The surface that the binder covers on dihydrofolate reductase, here a viral metagenome sequence, is mostly helical, with loops and the end of the chain at its edges. This enzyme makes tetrahydrofolate, which cells need for building DNA precursors. The binder is a minibinder of 71 residues, and its second and third helices do nearly all the touching. Everything said here about structure or binding was computed; nothing was measured.

Target sequence: MLHTKIRLEIEAIVAVDAENGIAKDGKIPWKSKTDMKFFREQTTGSIIIMGSTTLLSLPNALPLPNRLNIVVTRTPSKYTCYPKYSQLDNILFWAEDTLFKFLNNQDLNKNLIKTELENYNKIFVIGGQQIYELLLPFCSSIWVSKIKQDYNCDLQMTCLSNIKLDGKIYYEDEELQITQLALRY

Starting binder: SEEKIQEELRKIMKEMAKDFAEIRKAGPDEFNKKLMKAMKKYKSLRKKSPEYFYEFLMELRKIINEYREAN

This is the structural model for those sequences.
């Protein structure tokens, strides 16, 4: 009998403006119902990984429902002492070393999550900029929702300008284009 | 000068190759530590040369994939 290792695919998902901008003054300056629907549909039933700044930008600074939220922080204890988080079963706060241990051997380290790894479809890296750069080496692909307007962002997804990959268009309309970029050797 | 910048980048790439070799040799207990150390050590390369920083990330990606296939 062969033991089959469980290893969830790791993908990044990001929304950018026409100039690969991701934020202005710490906030997303656009609102797209199409992008929000796509994001929800792709990430529901999955593990999502984010930085603490991204968590704090979510509605009411609460984890997204129907997903296991992993928040990367230098100070996990800062967040676990708050009642709003300590009573929730869909959020974890990890330092980078715990995260890397899990991502490099998910099957061996699946006890780091409280639920069964088999319950999840994938792992999505959802930002911000530092988390994308930290975790790009683990990703097999990047989903990019490109808003067709320039919102004069002060923070860019700079790794996108260096990626020389063919993308497959998943969806397009007059306001945005959604592409999957495969990261290959 | 541009010559100084290129010389500094060459020195960084040489040191990086040594660090990659050490990561590839690492056993399970040391792999994550060496990986994190390299990411921290070369973070500033992003400002000096975004192209070389991307190549650093892609080489790490290759190393990580090799590790995960072996484990």
């Amino acid at each position: 009998m062969l033991h089959t290792k469980i290893r969830l695919e790791i993908e990044a998902i990001v929304a950018v403006d026409a100039e690969n901008g991701i934020a202005k003054d710490g906030k997303i300056p656009w609102k797209s119902k199409t992008d929000m629907k796509f994001f929800r549909e792709q990430t529901t039933g999955s593990i999502i990984i984010m930085g603490s700044t991204t968590l704090l930008s979510l509605p009411n600074a609460l984890p997204l429902p129907n997903r296991l939220n992993i928040v990367v922080t230098r100070t996990p204890s800062k967040y676990t002492c708050y009642p709003k988080y300590s009573q929730l079963d869909n959020i974890l706060f990890w330092a980078e070393d715990t995260l890397f241990k899990f991502l490099n051997n998910q099957d061996l380290n699946k006890n780091l999550i409280k639920t069964e790894l088999e319950n999840y479809n994938k792992i999505f890296v959802i930002g911000g900029q530092q988390i994308y750069e930290l975790l790009l080496p683990f990703c097999s692909s990047i989903w990019v929702s490109k808003i067709k307007q320039d919102y004069n962002c002060d923070l860019q997804m700079t790794c996108l300008s260096n990626i020389k990959l063919d993308g497959k268009i998943y969806y397009e309309d007059e306001e945005l284009q959604i592409t999957q970029l495969a990261l290959r050797y | 000068s541009e010559e100084k910048i290129q010389e500094e980048l060459r020195k960084i790439m040489k040191e990086m190759a040594k660090d990659f070799a050490e990561i590839r040799k690492a056993g399970p207990d040391e792999f994550n530590k060496k990986l994190m150390k390299a990411m921290k050590k070369y973070k500033s390369l992003r400002k000096k040369s975004p192209e070389y920083f991307y190549e650093f990330l892609m080489e790490l990606r290759k190393i990580i994939n090799e590790y995960r296939e072996a484990n």

On the target, the site has a greasy center made by F100, L134, L136, P137 and F138. Around it lie acidic E96, D97 and E133, basic K5, R7 and R74, polar N104, T158 and N162, and the chain end at L183 to Y185. In the starting design, binder residues L35, M36, M39, L57, L60 and I64 covered the greasy center, R46 paired with target E133, and E69 paired with target R7. Each trial changed one binder residue in the running best, which at first was this starting design.

Trial 1 was I64S, on the binder's third helix. The entry for I64S lists its predicted effect on binding as strongly unfavorable, so the running best stayed as it was. I64 had rested against target P137 and F138, both nonpolar. The model gave no trustworthy placement for S64, so its new contacts can't be described. The likely reason is that a small, polar serine is a poor replacement for a greasy side chain against that surface.

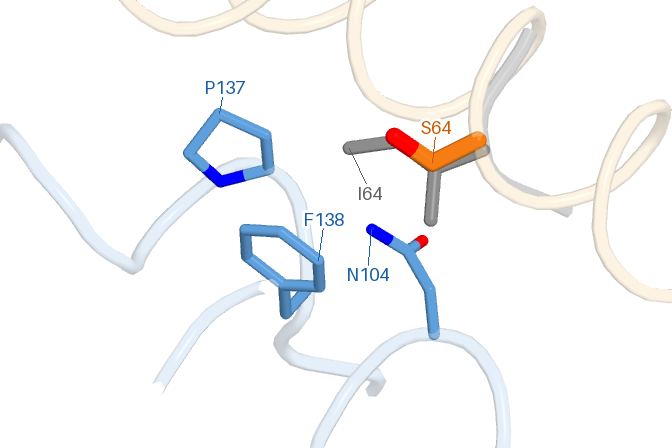
I64S in close-up, with the old side chain in gray, the new one in orange and target residues N104, P137 and F138 in blue. The close-ups each come from a single predicted structure, whose polar contacts are dashed; the text goes by what most predictions agree on, which may be fewer bonds.

Trial 2 was R61W, also on helix 3. When you put R61W into the binder, predicted affinity for the target falls, and the running best was kept. R61 had lain along target P137, L183 and Y185, and its side chain hydrogen-bonded to the backbone of C139 and L183. W61 still touched P137 and Y185 and kept the bond to C139, but lost both the bond and the packing at L183. Tryptophan is bulky and has less hydrogen-bonding capacity than arginine, which may be why it served this polar edge less well.

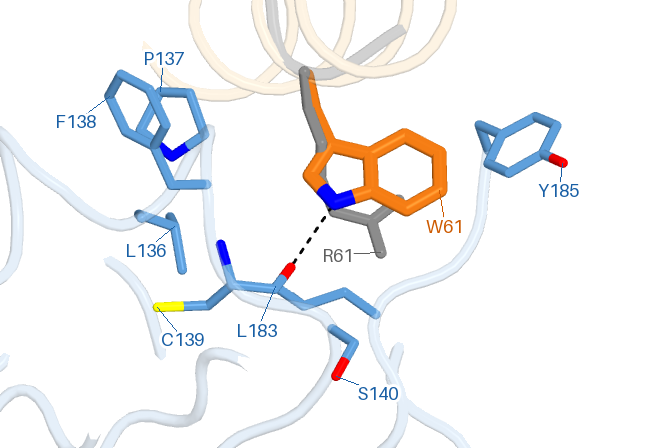
R61W in close-up, with target residues L136, P137, F138, C139, S140, L183 and Y185.

Trial 3 was F31I, near the start of the binder's second helix. The comment attached to F31I is that it seems to hurt binding, by prediction, and the mutation was not kept. F31 had laid its ring against target N104; I31 had no lasting contact with the target. Isoleucine is greasy too, but it is smaller and lacks the flat aromatic face, which probably explains the lost contact.

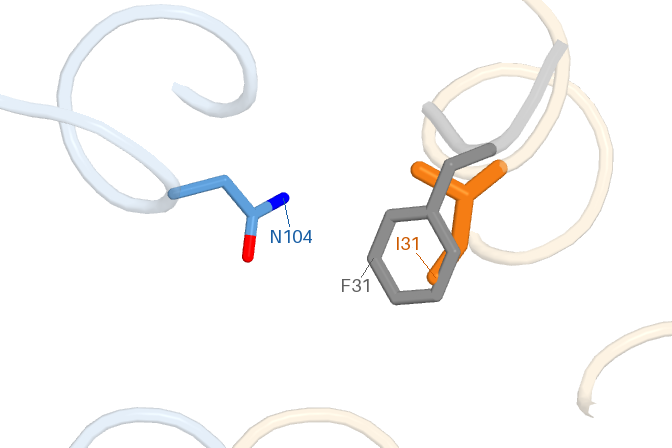
F31I in close-up, with target residue N104.

Trial 4 was L35Y, in the middle of helix 2. The interface with the target after L35Y is plausibly far less stable, according to the model, and the running best did not change. L35 had sat on target F100. Y35 kept that contact, added F138 and gained a side-chain hydrogen bond to the backbone of L134. The cost showed up nearby: binder M39 lost its packing on F100 and P137, and the backbone of binder R68 lost its hydrogen bond to R7. Tyrosine is larger than leucine, so it may have disturbed its neighbors more than its new contacts repaid.

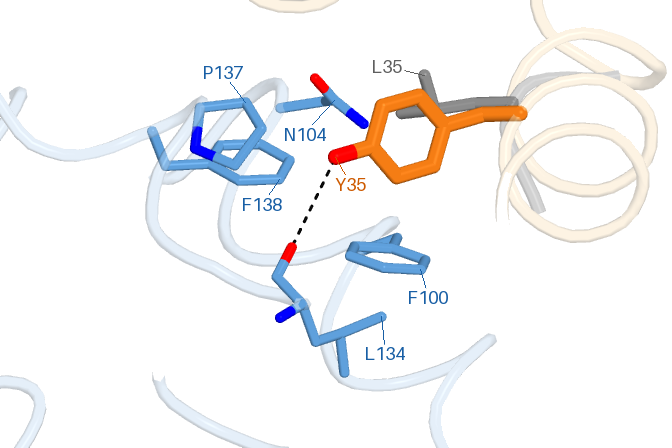
L35Y in close-up, with target residues F100, N104, L134, P137 and F138.

Trial 5 returned to position 61 with R61Q. Following R61Q, this binder is expected to bind the target about as tightly as the running best, which stayed in place. Q61 gave up the packing on target L183 and Y185 but still touched P137, and its side chain kept both hydrogen bonds, to the backbone of C139 and L183. Set beside R61W, which lost the L183 bond, this suggests that the polar links count for more here than arginine's length or charge.

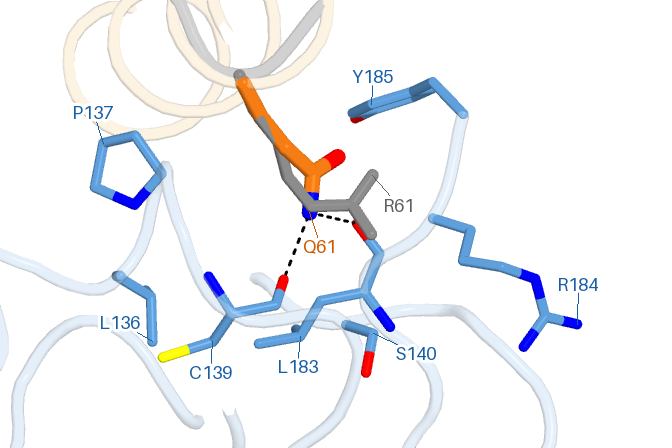
R61Q in close-up, with target residues L136, P137, C139, S140, L183, R184 and Y185.

Trial 6 was F31E, a second mutation at position 31. The entry for F31E lists its predicted effect on binding as strongly unfavorable, and F31 stayed. The aromatic contact with target N104 was replaced by a side chain the model could not place with any confidence. Glutamate is charged and has no ring, so it probably cannot stand in for phenylalanine.

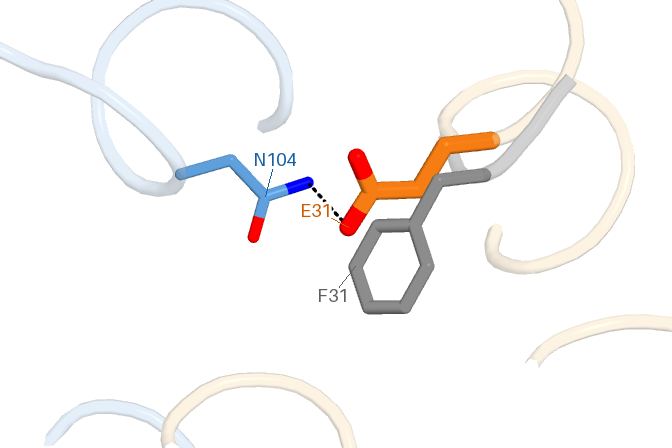
F31E in close-up, with target residue N104.

Trial 7 was N71Q, at the binder's last residue, in a loop. When you put N71Q into the binder, predicted affinity for the target holds, and the running best was left alone. The contact here was a hydrogen bond from the binder's own backbone to target K5, and it was present before and after. Since the side chain does not make that bond, swapping one amide side chain for a slightly longer one would be expected to matter little.

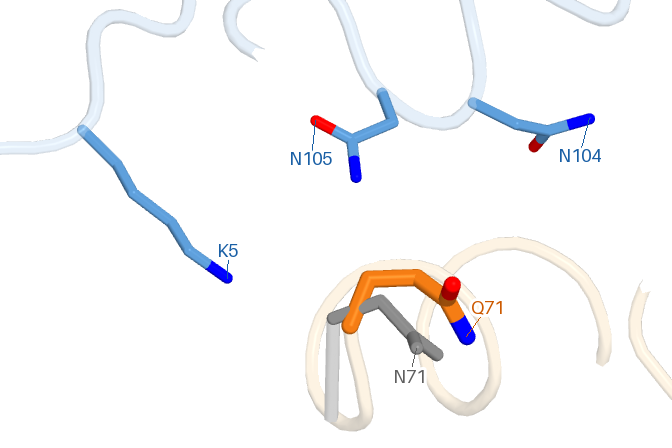
N71Q in close-up, with target residues K5, N104 and N105.

Trial 8 was E69P, close to the end of helix 3. The comment attached to E69P is that it seems to hurt binding, again by prediction, and it was not carried forward. E69 had formed a salt bridge with target R7; P69 made no lasting contact. Binder Y67 and R68 also lost their packing on target N104, and the R68 backbone lost its hydrogen bond to R7. Proline has no charge to offer R7 and fits poorly inside a helix, and either fault could be behind the drop.

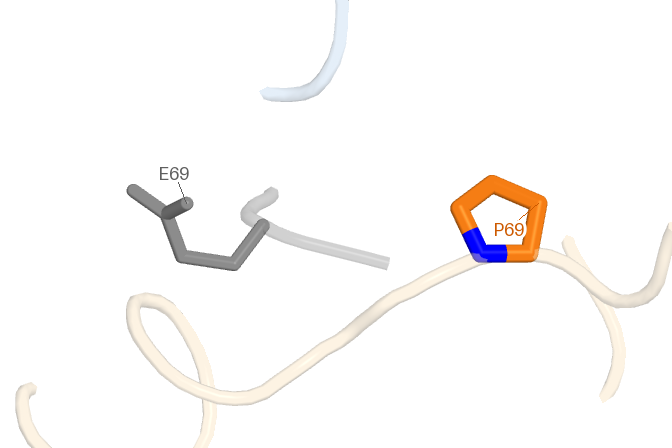
E69P in close-up, with the old binder laid onto the new pose and no target residue close enough to be drawn.

Trial 9 was L57I, on the face of helix 3 that meets the greasy center. The interface with the target after L57I is plausibly less stable, as modelled, so L57 remained. L57 had rested on target P137. I57 kept that contact and reached L136 as well, while binder M58 lost its own hold on L136. The two side chains are equally greasy and equal in size, so the difference probably lies in shape: isoleucine branches right beside the backbone.

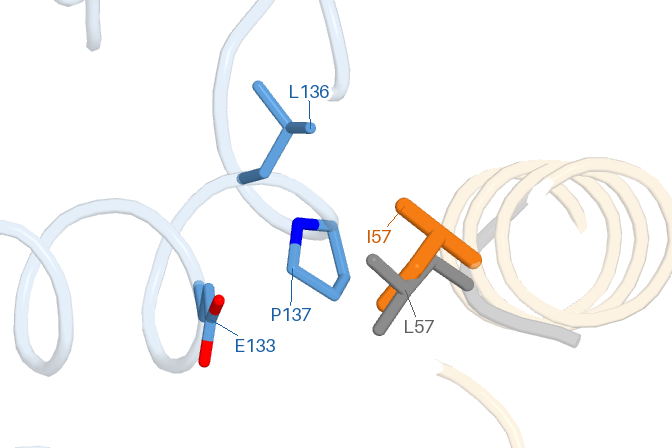
L57I in close-up, with target residues E133, L136 and P137.

Trial 10 was R68K, near the end of helix 3. Following R68K, this binder is predicted to bind the target less tightly, and the running best stood. R68 had touched target N104 and held R7 through a backbone hydrogen bond, even though its positive charge lay near that of R7. K68 packed against R7 but lost the N104 contact and the backbone bond. Lysine is just as positive, so the swap did nothing to ease the repulsion while giving up contacts.

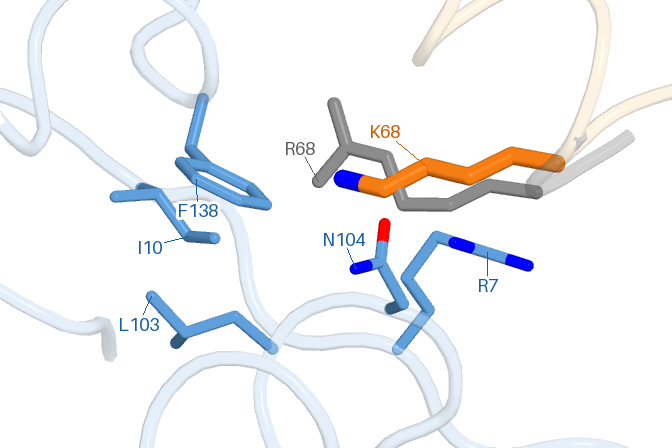
R68K in close-up, with target residues R7, I10, L103, N104 and F138.

Trial 11 was N65I, on helix 3 beside the target's chain end. The entry for N65I lists its predicted effect on binding as favorable, and the binder with I65 became the running best. N65 had only grazed target Y185, whereas I65 packed firmly against it. The gain came despite losses elsewhere: Y67 and R68 no longer packed on N104, and the R68 backbone bond to R7 was gone. A greasy side chain probably suits the aromatic ring of Y185 better than a polar amide does.

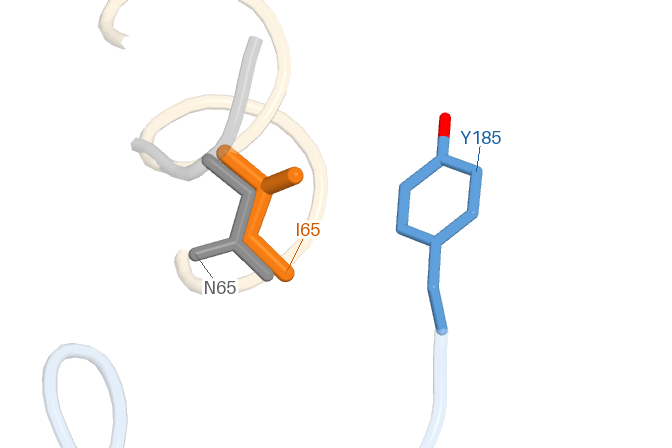
N65I in close-up, with target residue Y185.

Trial 12 was R46K, at the end of helix 2, tried on the binder that carried I65. When you put R46K into the binder, predicted affinity for the target rises, and K46 joined I65 in the running best. R46 had a salt bridge with target E133. K46 kept it, packed on E133 and T158, and added a hydrogen bond to T158. Binder Y54 also gained hydrogen bonds to E133 and T158, along with packing on T158. Lysine keeps the positive charge that E133 calls for, and its slimmer end may leave more room for this cluster to form.

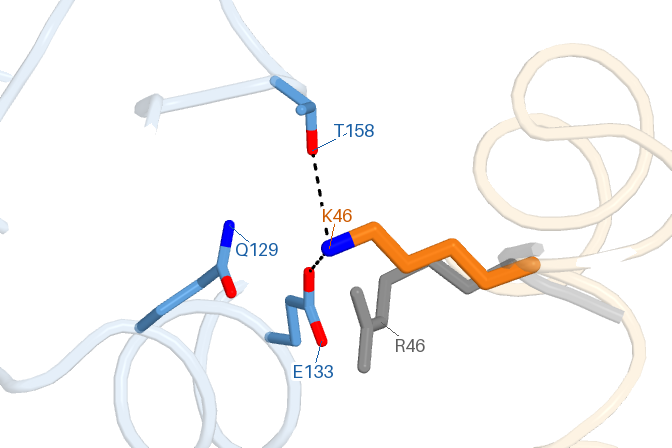
R46K in close-up, with target residues Q129, E133 and T158.

Trial 13 was K62L, on helix 3. The comment attached to K62L is that it seems to hurt binding, on the computed evidence, and K62 was retained. Both K62 and L62 packed against target Y185, so the contact at the position itself does not account for the drop. Farther off, K46 lost its contacts with T158, and Y54 lost its hydrogen bond to E133. Whether those losses or the missing positive charge mattered is unclear.

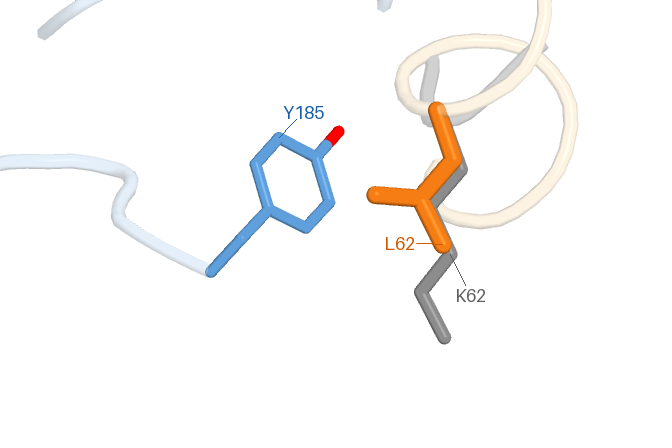
K62L in close-up, with target residue Y185.

Trial 14 was Y54M, near the start of helix 3. The interface with the target after Y54M is plausibly less stable, in the model's estimate, and the running best was unchanged. The Y54 side chain had hydrogen-bonded to E133, T158 and the backbone of C159, while packing on L136, T158, C159, N162 and I163. M54 kept most of the packing but none of the hydrogen bonds, and K46 lost its contacts with T158. Methionine has no hydroxyl group, which is the likeliest reason for the drop at this partly polar spot.

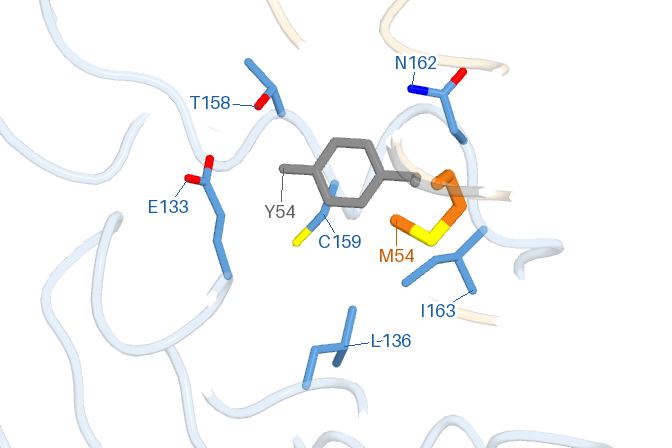
Y54M in close-up, with target residues E133, L136, T158, C159, N162 and I163.

Trial 15 was L57V, back at position 57. Following L57V, this binder is predicted to bind the target much less tightly, so leucine stayed again. V57 touched both P137 and L136, just as I57 had, yet F53 lost its packing on E133 and K46 lost its contacts with T158. Valine, like isoleucine, branches next to the backbone, and it is also smaller than leucine. Shape seems to matter here beyond greasiness, though the contacts alone don't prove it.

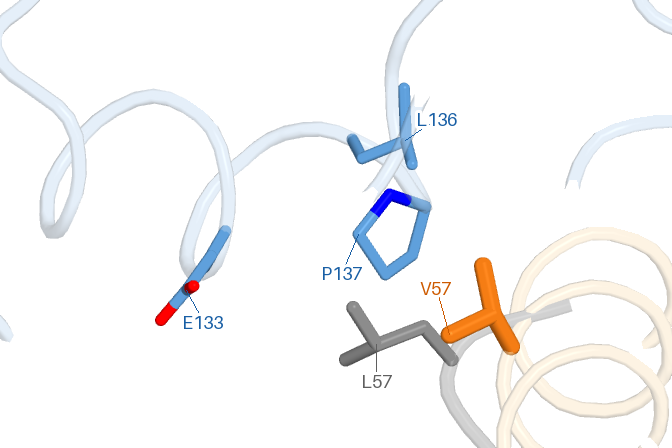
L57V in close-up, with target residues E133, L136 and P137.

Trial 16 was R68Q. The entry for R68Q lists its predicted effect on binding as unfavorable, and R68 was kept. In the running best, R68 packed on R7 despite their matching charges. Q68 kept the packing, removed the repulsion and gained side-chain hydrogen bonds to N104 and the backbone of L103. On paper that looks like an improvement. K46 lost its T158 contacts and Y54 its bond to E133, but the contacts do not clearly explain the result.

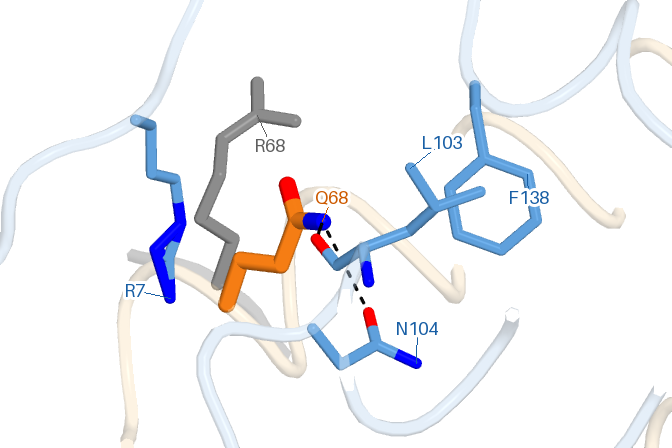
R68Q in close-up, with target residues R7, L103, N104 and F138.

Trial 17 was P50L, at the start of helix 3. When you put P50L into the binder, predicted affinity for the target holds, and the running best kept its proline. P50 had made only slight contact with N162; L50 packed on T158, and M58 gained a contact with L183. Against that, K46 lost its T158 contacts and Y54 its bond to E133. The same losses accompanied K62L and R68Q, which fared worse, so they cannot by themselves settle an outcome. Here the new greasy contacts may have offset them.

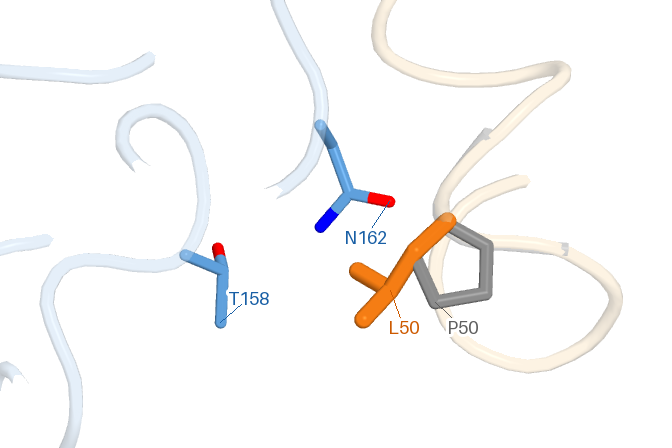
P50L in close-up, with target residues T158 and N162.

The overall best was therefore the starting design with N65I and R46K, predicted to bind far better than the start.

Final binder: SEEKIQEELRKIMKEMAKDFAEIRKAGPDEFNKKLMKAMKKYKSLKKKSPEYFYEFLMELRKIIIEYREAN

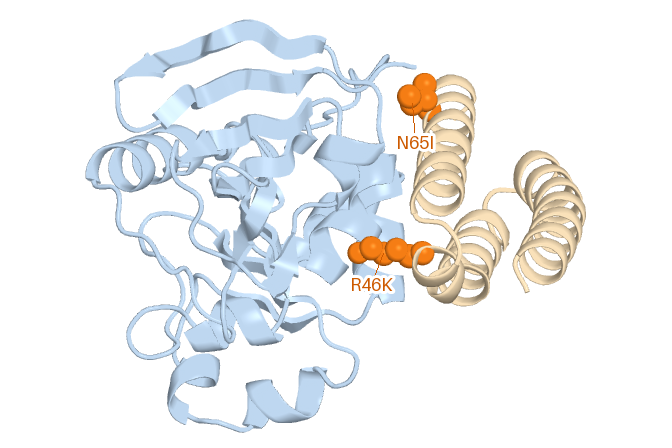
The whole final complex, with the target in pale blue, the binder in pale orange and the side chains changed from the start, I65 and K46, as orange spheres.

What the predictions favor on this target is a greasy core with a few well-placed polar links around it. Over F100, P137 and F138, keep leucine at 35 and 57 and isoleucine at 64; tyrosine at 35, branched side chains at 57 and serine at 64 all scored poorly. At 31, beside N104, keep the aromatic ring, since neither isoleucine nor glutamate replaced it. At 65, use a greasy side chain against Y185.

At 46, a positive charge should face E133, with lysine preferred over arginine in the binder that already had I65. At 54, tyrosine both packs and hydrogen-bonds. At 61, choose a side chain that can bond to the backbone of C139 and L183; arginine and glutamine both do. Keep lysine at 62 and arginine at 68, though the reasons are less certain. At 69, an acid suits R7, and proline should be avoided, whether for its lost charge or its effect on the helix. Positions 50 and 71 appear more tolerant, as the one mutation tried at each changed little. Above all, judge a new contact by what it costs its neighbors: L35Y and R68Q both gained hydrogen bonds and were still predicted to bind worse.